# Designing a nanobody against a VOC family protein

The target, a VOC family protein from an Actinomycetota bacterium: MIGRLDEVVIDCHDAGRLAEFWLGVLGGHVVRQSHEWVALYPPHGITVSFQVVPEPKSVKNRVHLDVDVDDLEDAIEATERLGATRIGEIRWDELGGFQVMADPEGNEFCLILGATPVA

The starting nanobody, numbered sequentially rather than by an antibody scheme: QVQLQESGGGLVQAGGSLRLSCVASGRDFSDLIIVWFRQAPGKERKFVAAIHKKSTSYAESVKGRFTISRDNAKNTVHLQMNSLKPEDTAVYYCHSIEKGTRQGYWGKGTQVTVSS

In silico complex, binder last:
């Protein structure tokens, strides 16, 4: 073991807006550490921070967050009201269901119900 | 532990209807995710419909024809299958998932055969 996972950092164009979206999804509180850095502290789980970078997103991310929810349809509608976009349709397997979403900056994430999907 | 028992399968003519039931025992049914899958001979098992609390989800191939519902007082989930087609012929399995665990349970299945 070399170290411990400290936080997930999401590179973005607008740290304030993206933090506001993820605050609505995860709850907790935000701390603006600078114009270019906002930290979100959920009530449960790891810190998620947002760092302003000049590069745009150009391809599908190879890392995504899974958000465990109590009701897929309610969660989809709630995250859409916050600015998310659904990608494709709900899928179900023996471990549960999931819906791929995009946050306001196009980062893919999943709303999940049941067990964590197996890669 | 959860035990699941499917019933209501059988032989029906195309355009007909069947109502499947899945009865759960062994624990409180109201928090379980219940999923219907089906498996045709020589094919992989495929999703049909799911229910959790009041939220429902359907495979595209059955939307508008199948309705999933639950009766928590009887620990039962129903699958109402209308406008049945020969391609709906399969063994239908009830599957339960407990939220927050990797525990899932399968029923033994019930055969549905739709004749042309």
């Amino acid at each position: 073991m070399i170290g411990r996972l400290d936080e997930v950092v999401i590179d973005c164009h607008d740290a304030g807006r993206l933090a506001e979206f993820w605050l609505g999804v995860l709850g907790g509180h935000v701390v603006r550490q600078s114009h270019e850095w906002v930290a979100l502290y959920p009530p449960h789980g790891i810190t998620v921070s947002f760092q302003v970078v000049p590069e745009p997103k150009s391809v599908k991310n190879r890392v995504h967050l899974d958000v465990d929810v109590d009701d897929l349809e309610d969660a989809i509608e709630a995250t859409e009201r916050l600015g998310a976009t659904r990608i494709g349709e709900i899928r179900w397997d023996e471990l549960g269901g999931f819906q791929v979403m995009a946050d306001p900056e196009g980062n893919e994430f999943c709303l999940i119900l049941g067990a964590t999907p197996v890669a | 532990q959860v035990q699941l028992q499917e019933s209501g399968g059988g032989l029906v003519q195309a355009g007909g209807s069947l109502r499947l039931s899945c009865v759960a025992s062994g624990r409180d049914f109201s928090d379980l995710i219940i999923v219907w899958f089906r498996q045709a001979p020589g094919k992989e098992r495929k999703f049909v419909a799911a229910i959790h609390k009041k939220s429902t989800s359907y495979a595209e191939s059955v939307k508008g024809r199948f309705t999933i519902s639950r009766d928590n007082a009887k620990n039962t989930v129903h699958l109402q299958m209308n406008s049945l087609k020969p391609e709906d012929t399969a063994v239908y399995y009830c599957h339960s998932i407990e939220k927050g665990t990797r525990q899932g349970y399968w029923g033994k299945g019930t055969q549905v055969t739709v004749s042309s």

All structures and outcomes here are computed predictions, with no experimental confirmation.

## Round 1

Problem: What does I33L+A50L in the nanobody do to its interaction with the target?

Solution: It greatly loosens the predicted interaction. In the starting design, our current lead, I33 in CDR1 and A50 in CDR2 both rest against target W92, and I33 also meets target L113. The variant has no reliable pose, but the leucines may fit poorly around that tryptophan.

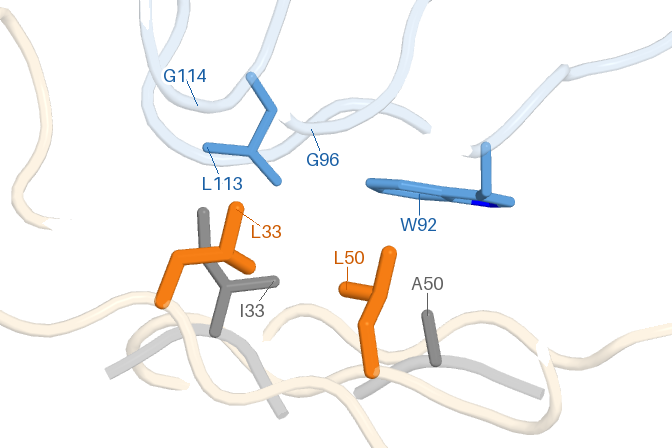
I33L+A50L beside target W92 and L113, with old side chains gray, new ones orange and target residues blue. The close-ups each come from a single predicted structure, whose polar contacts are dashed; the discussion ignores those that don't recur across predictions.

## Round 2

Problem: Is I33Y+S55L+S57P an improvement or a regression?

Solution: A large regression in predicted binding. The lead's CDR2 serines, S55 and S57, hydrogen-bond to target D71 and W92 respectively. Neither new side chain can do that, though without a dependable pose the cause stays open.

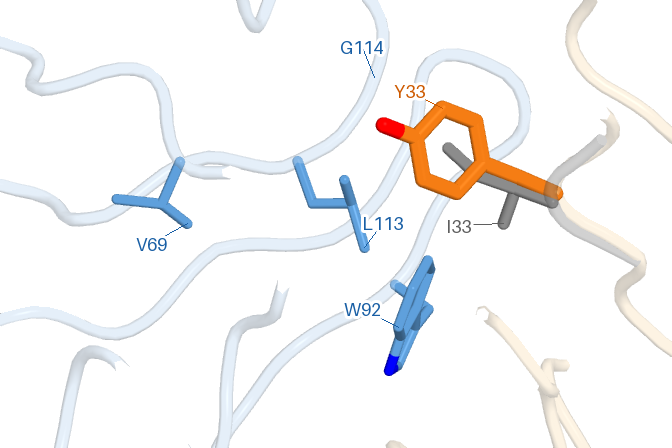
I33Y, overlaid on the earlier pose, near target W92 and L113.

## Round 3

Problem: Does I33V+H95Y+I97K outperform the current lead?

Solution: No, it is predicted to underperform badly. In the lead's CDR3, H95 hydrogen-bonds to the backbone of target E94, while I97 lies against target E94 and L95. The variant cannot be placed confidently, and no single replacement can be blamed.

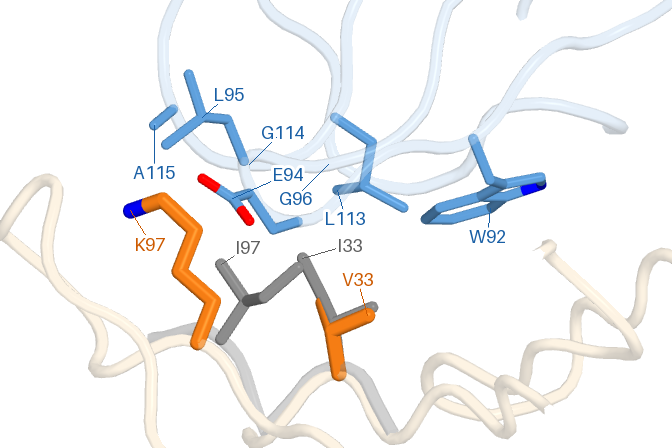
I97K+I33V, overlaid on the earlier pose, near target W92, E94 and L95.

## Round 4

Problem: After S55Q+S57R, does binding go down?

Solution: Yes, predicted binding drops, and no clear pose emerges. Both new side chains are polar, but may not reproduce the serines' hydrogen bonds to target D71 and W92.

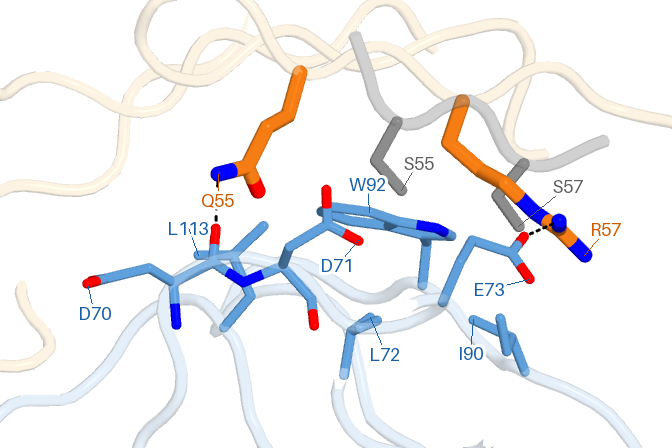
S55Q+S57R near target D71, E73 and W92.

## Round 5

Problem: Does S55R+I97V strengthen the nanobody's hold?

Solution: No, modelled binding stays roughly level. R55 trades a hydrogen bond to target D71 for salt bridges with D71 and D74. V97 keeps target L95 but exchanges E94 for G114. The current lead stays.

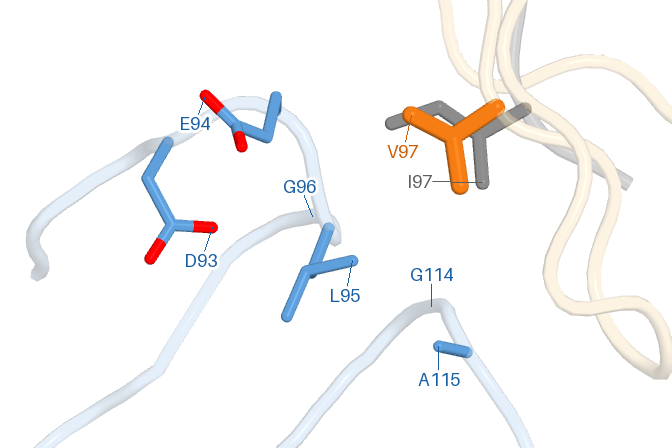
I97V near target E94, L95 and G114.

## Round 6

Problem: What does V35F+S55K+G100A do to the interaction?

Solution: It loosens it in the prediction. In the lead, V35 in CDR1 touches target W92, S55 bonds to target D71, and G100 in CDR3 grazes target G114. Phenylalanine might crowd the tryptophan, but there is no trustworthy pose to check.

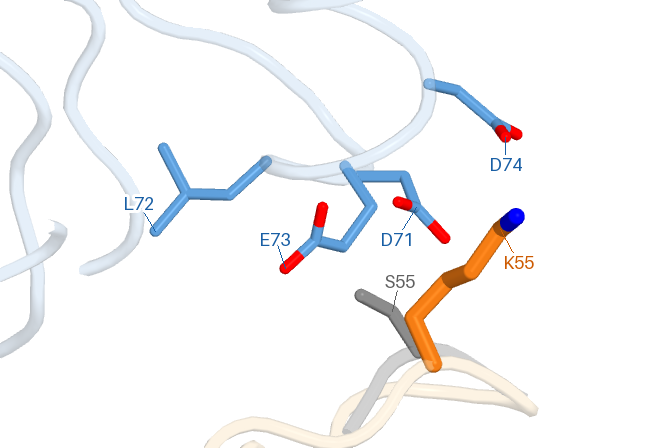
S55K, overlaid on the earlier pose, near target D71 and D74.

## Round 7

Problem: Is S57R+G100W a step forward or back?

Solution: A long step back for predicted binding, with no settled pose. Arginine may disrupt the contact between S57 and target W92, while tryptophan adds bulk where flexible glycine skimmed target G114.

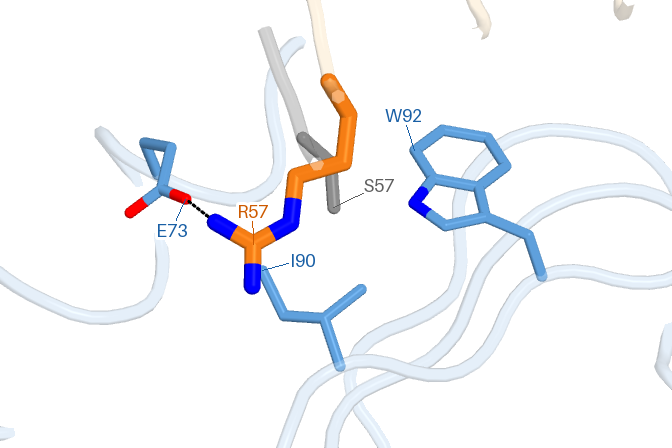
S57R near target E73, I90 and W92.

## Round 8

Problem: Does A50V+K99N beat the current lead?

Solution: No, it is expected to bind less well. The lead's K99, in CDR3, forms salt bridges with target D68 and D70 and hydrogen-bonds to the V69 backbone. Asparagine removes that charge, and valine adds bulk beside target W92. With the pose uncertain, either could matter.

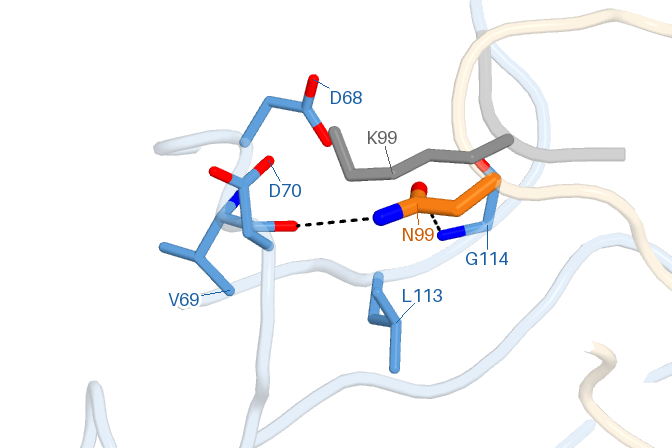
K99N near target D68, V69 and D70.

## Round 9

Problem: Does binding fall after H52Y+S55K+T101A?

Solution: No, it is predicted to stay level. In CDR2, Y52 keeps target L113 but loses histidine's hydrogen bond to the target D70 backbone. K55 swaps a hydrogen bond to target D71 for a salt bridge with D74, and A101 in CDR3 pairs backbones with target T116. Gains and losses may cancel.

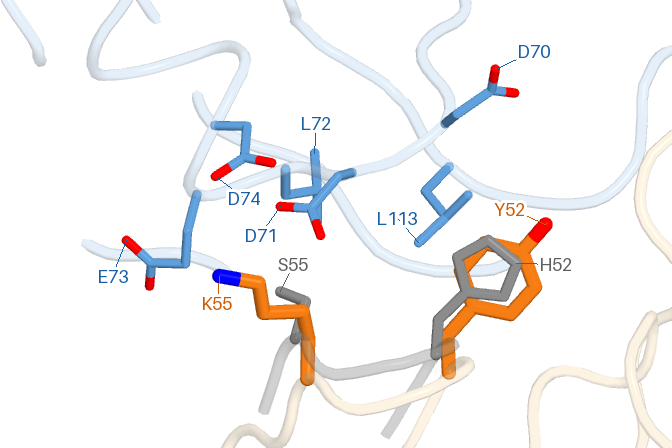
H52Y+S55K near target D70, D71, D74 and L113.

## Round 10

Problem: Does D28G+S55K tighten the nanobody's grip?

Solution: No, computed binding is about the same. Position 28 in CDR1 has no steady target contact before or after. K55 again reaches target D74, so that salt bridge alone seems insufficient.

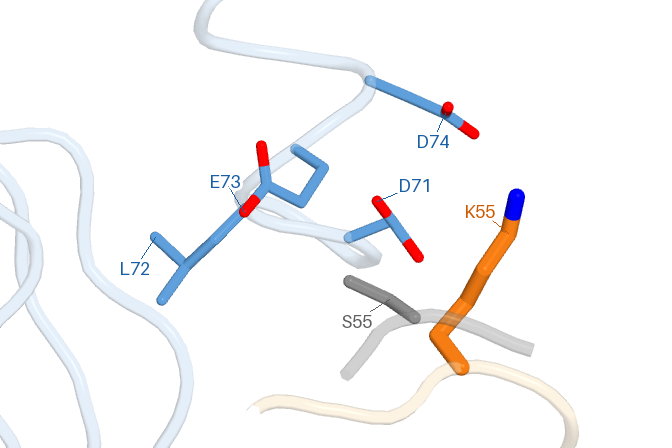
S55K near target D71 and D74.

## Round 11

Problem: How does A50P+S55A+K99S affect the interaction?

Solution: The predicted interaction holds. P50 still meets target W92 and A55 target D71, but S99 loses both salt bridges. Nanobody S57 shifts from target W92 to E73, and framework F47 picks up target R91. These contacts do not readily explain why the losses are tolerated.

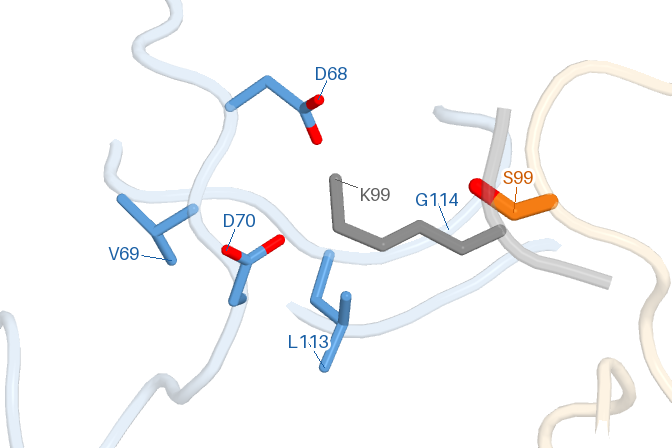
K99S near target D68, D70 and G114.

## Round 12

Problem: Is S55K+S57Y an improvement or a regression?

Solution: An improvement in predicted binding, and it becomes the current lead. K55 forms salt bridges with target D71 and D74. Y57 gives up serine's hydrogen bond but spreads its ring across target L72, E73, I90 and W92. Since earlier S55K variants brought no gain, this broader packing probably helps, perhaps together with the lysine.

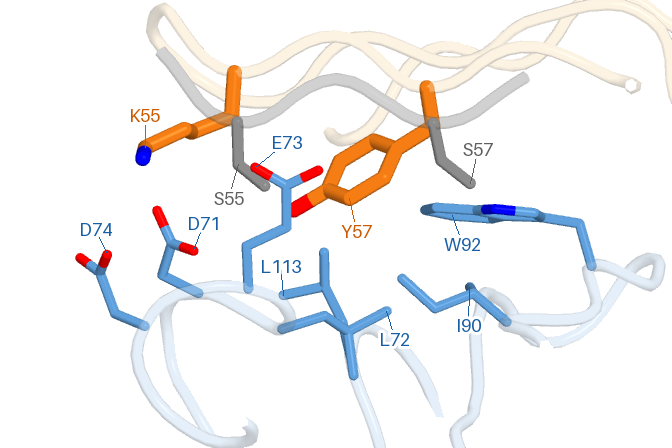
S55K+S57Y near target D71, L72, E73, D74, I90 and W92.

## Round 13

Problem: Does I33W+H95N outperform the current lead?

Solution: No, its predicted binding is far weaker. W33 keeps target L113 but loses W92, and N95 loses the hydrogen bond to the target E94 backbone. Nanobody H52 and K99 also leave target L113, suggesting a wider disturbance.

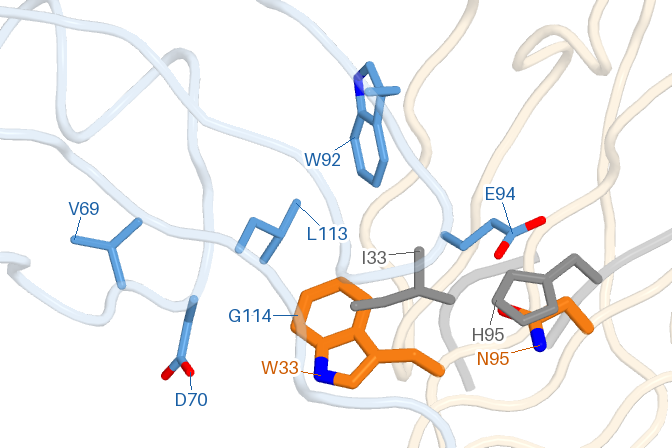
I33W+H95N near target W92, E94 and L113.

## Round 14

Problem: After Y57I+K99L, does binding go down?

Solution: Yes, predicted binding falls sharply, leaving no reliable pose. Losing both the aromatic ring against target W92 and the positive charge beside target D68 and D70 is a plausible cause.

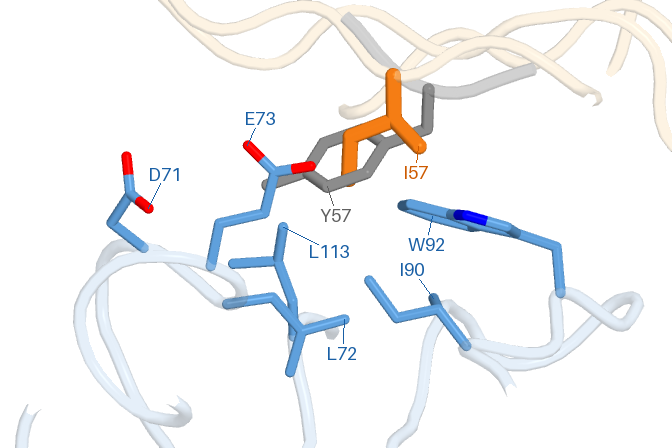
Y57I near target L72, E73, I90 and W92.

## Round 15

Problem: Does I97V+G104V strengthen the hold on the target?

Solution: No, modelled binding hardly moves, and the lead stays. The smaller V97 retains target L95 and G114 and adds A115. In CDR3, V104 brushes target E94, L95 and A115, where glycine made no steady contact.

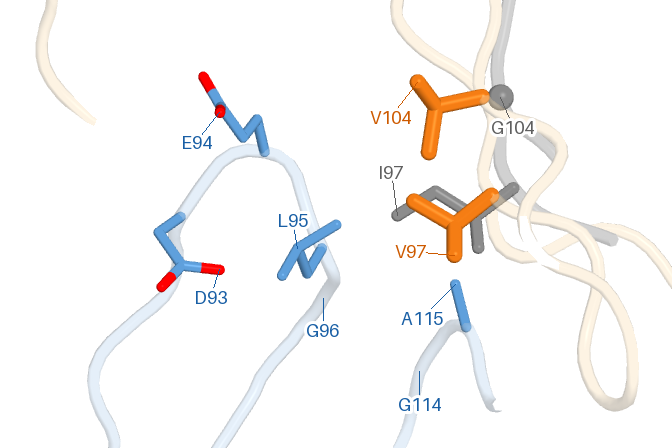
I97V+G104V near target E94, L95, G114 and A115.

## Round 16

Problem: What does I34M+K53R+K99R do to the interaction?

Solution: Nothing notable in the prediction. Position 34 in CDR1 still has no steady contact, and R53 in CDR2 only just reaches target D70. R99 preserves the salt bridges with target D68 and D70, as suits another long, positive side chain.

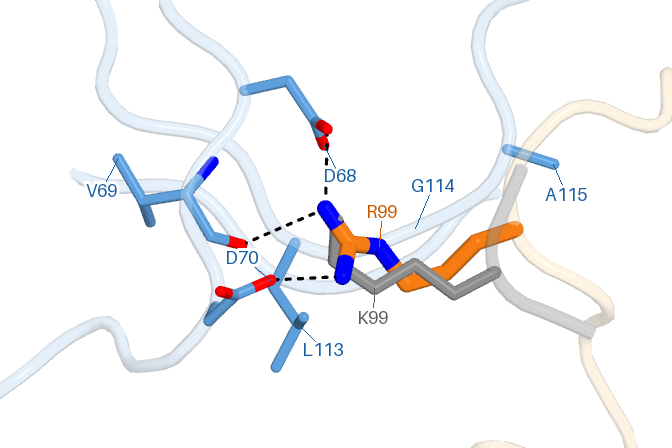
K99R near target D68, V69 and D70.

## Round 17

Problem: Is A50D+Y57R+K99R an advance or a setback?

Solution: A major predicted setback, without a convincing pose. K99R was tolerated in round 16, so suspicion falls on placing aspartate's charge against target W92, removing the Y57 ring, or both.

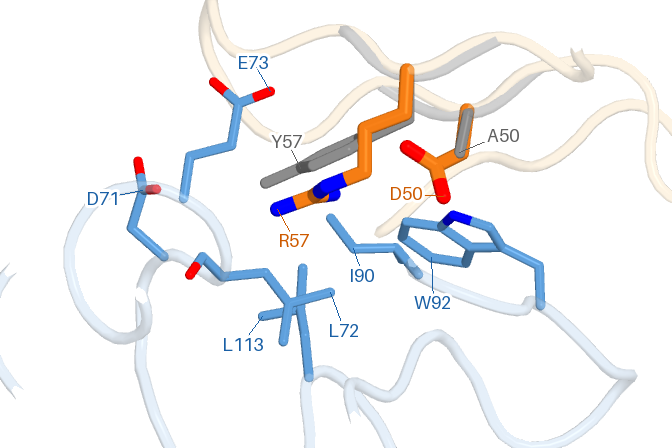
A50D+Y57R, overlaid on the earlier pose, near target E73, I90 and W92.

## Round 18

Problem: Does I97V+K99E do better than the current lead?

Solution: No, it is predicted to bind more weakly. V97 keeps only target L95, and E99 loses the salt bridges and backbone hydrogen bond. Other variants tolerated I97V and even K99S, so repulsion from target D68 and D70 is a likely explanation.

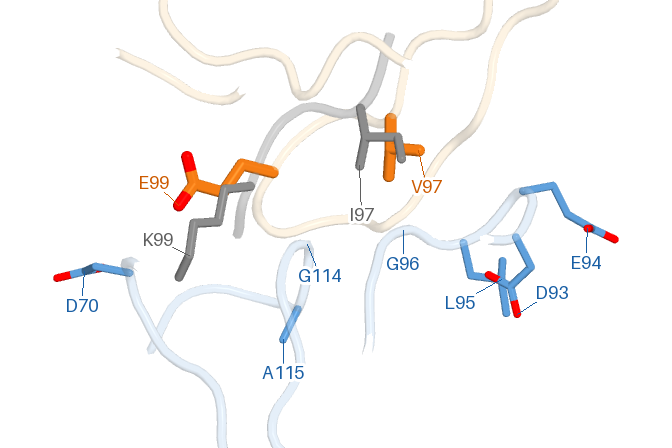
I97V+K99E near target D70, L95 and G114.

## Round 19

Problem: Does binding drop after H52Y+I97V+G104V?

Solution: No, predicted binding rises instead, making this the current lead. Y52 loses the bond to the target D70 backbone but stays against L113, V97 adds target A115, and V104 skims target E94 and L95. Nanobody Y57 gains a hydrogen bond to target D71 and contact with L113.

Only H52Y separates this variant from round 15, so it makes the difference here. The round 9 variant also carried it without a gain, suggesting that it needs a partner such as Y57.

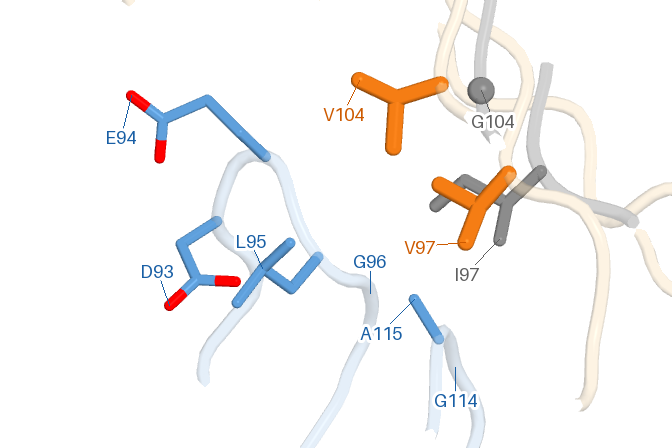
I97V+G104V near target E94, L95, G114 and A115.

## What this target wants

The best design carries H52Y+S55K+S57Y+I97V+G104V. It is predicted to bind far better than the start, with moderate confidence in the modelled interface.

Its sequence: QVQLQESGGGLVQAGGSLRLSCVASGRDFSDLIIVWFRQAPGKERKFVAAIYKKKTYYAESVKGRFTISRDNAKNTVHLQMNSLKPEDTAVYYCHSVEKGTRQVYWGKGTQVTVSS

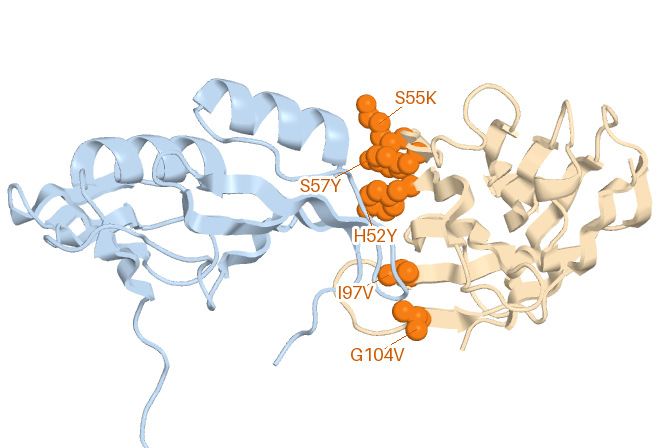
The final complex, with the target pale blue, the nanobody pale orange and side chains that differ from the start as orange spheres.

The predictions favor snug hydrophobic packing around target W92 and L113. Nanobody V35, F47, A50 and Y57 surround the first, while I33, Y52, Y57 and K99 meet the second. Tyrosine suits position 57 and, in the final combination, position 52.

They also favor positive side chains facing the target's aspartates: nanobody K55 for D71 and D74, and lysine or arginine at 99 for D68 and D70. Extra salt bridges alone bring no clear predicted gain. Along CDR3, H95 and T101 hydrogen-bond to the target backbone, and either valine or isoleucine at 97 fits against target L95.

The predictions argue against replacing nanobody I33 or H95, enlarging V35, placing leucine, valine or aspartate at 50, using arginine, proline or isoleucine at 57, or reversing the charge at 99. Each was tried alongside other replacements, so these individual warnings remain inferences.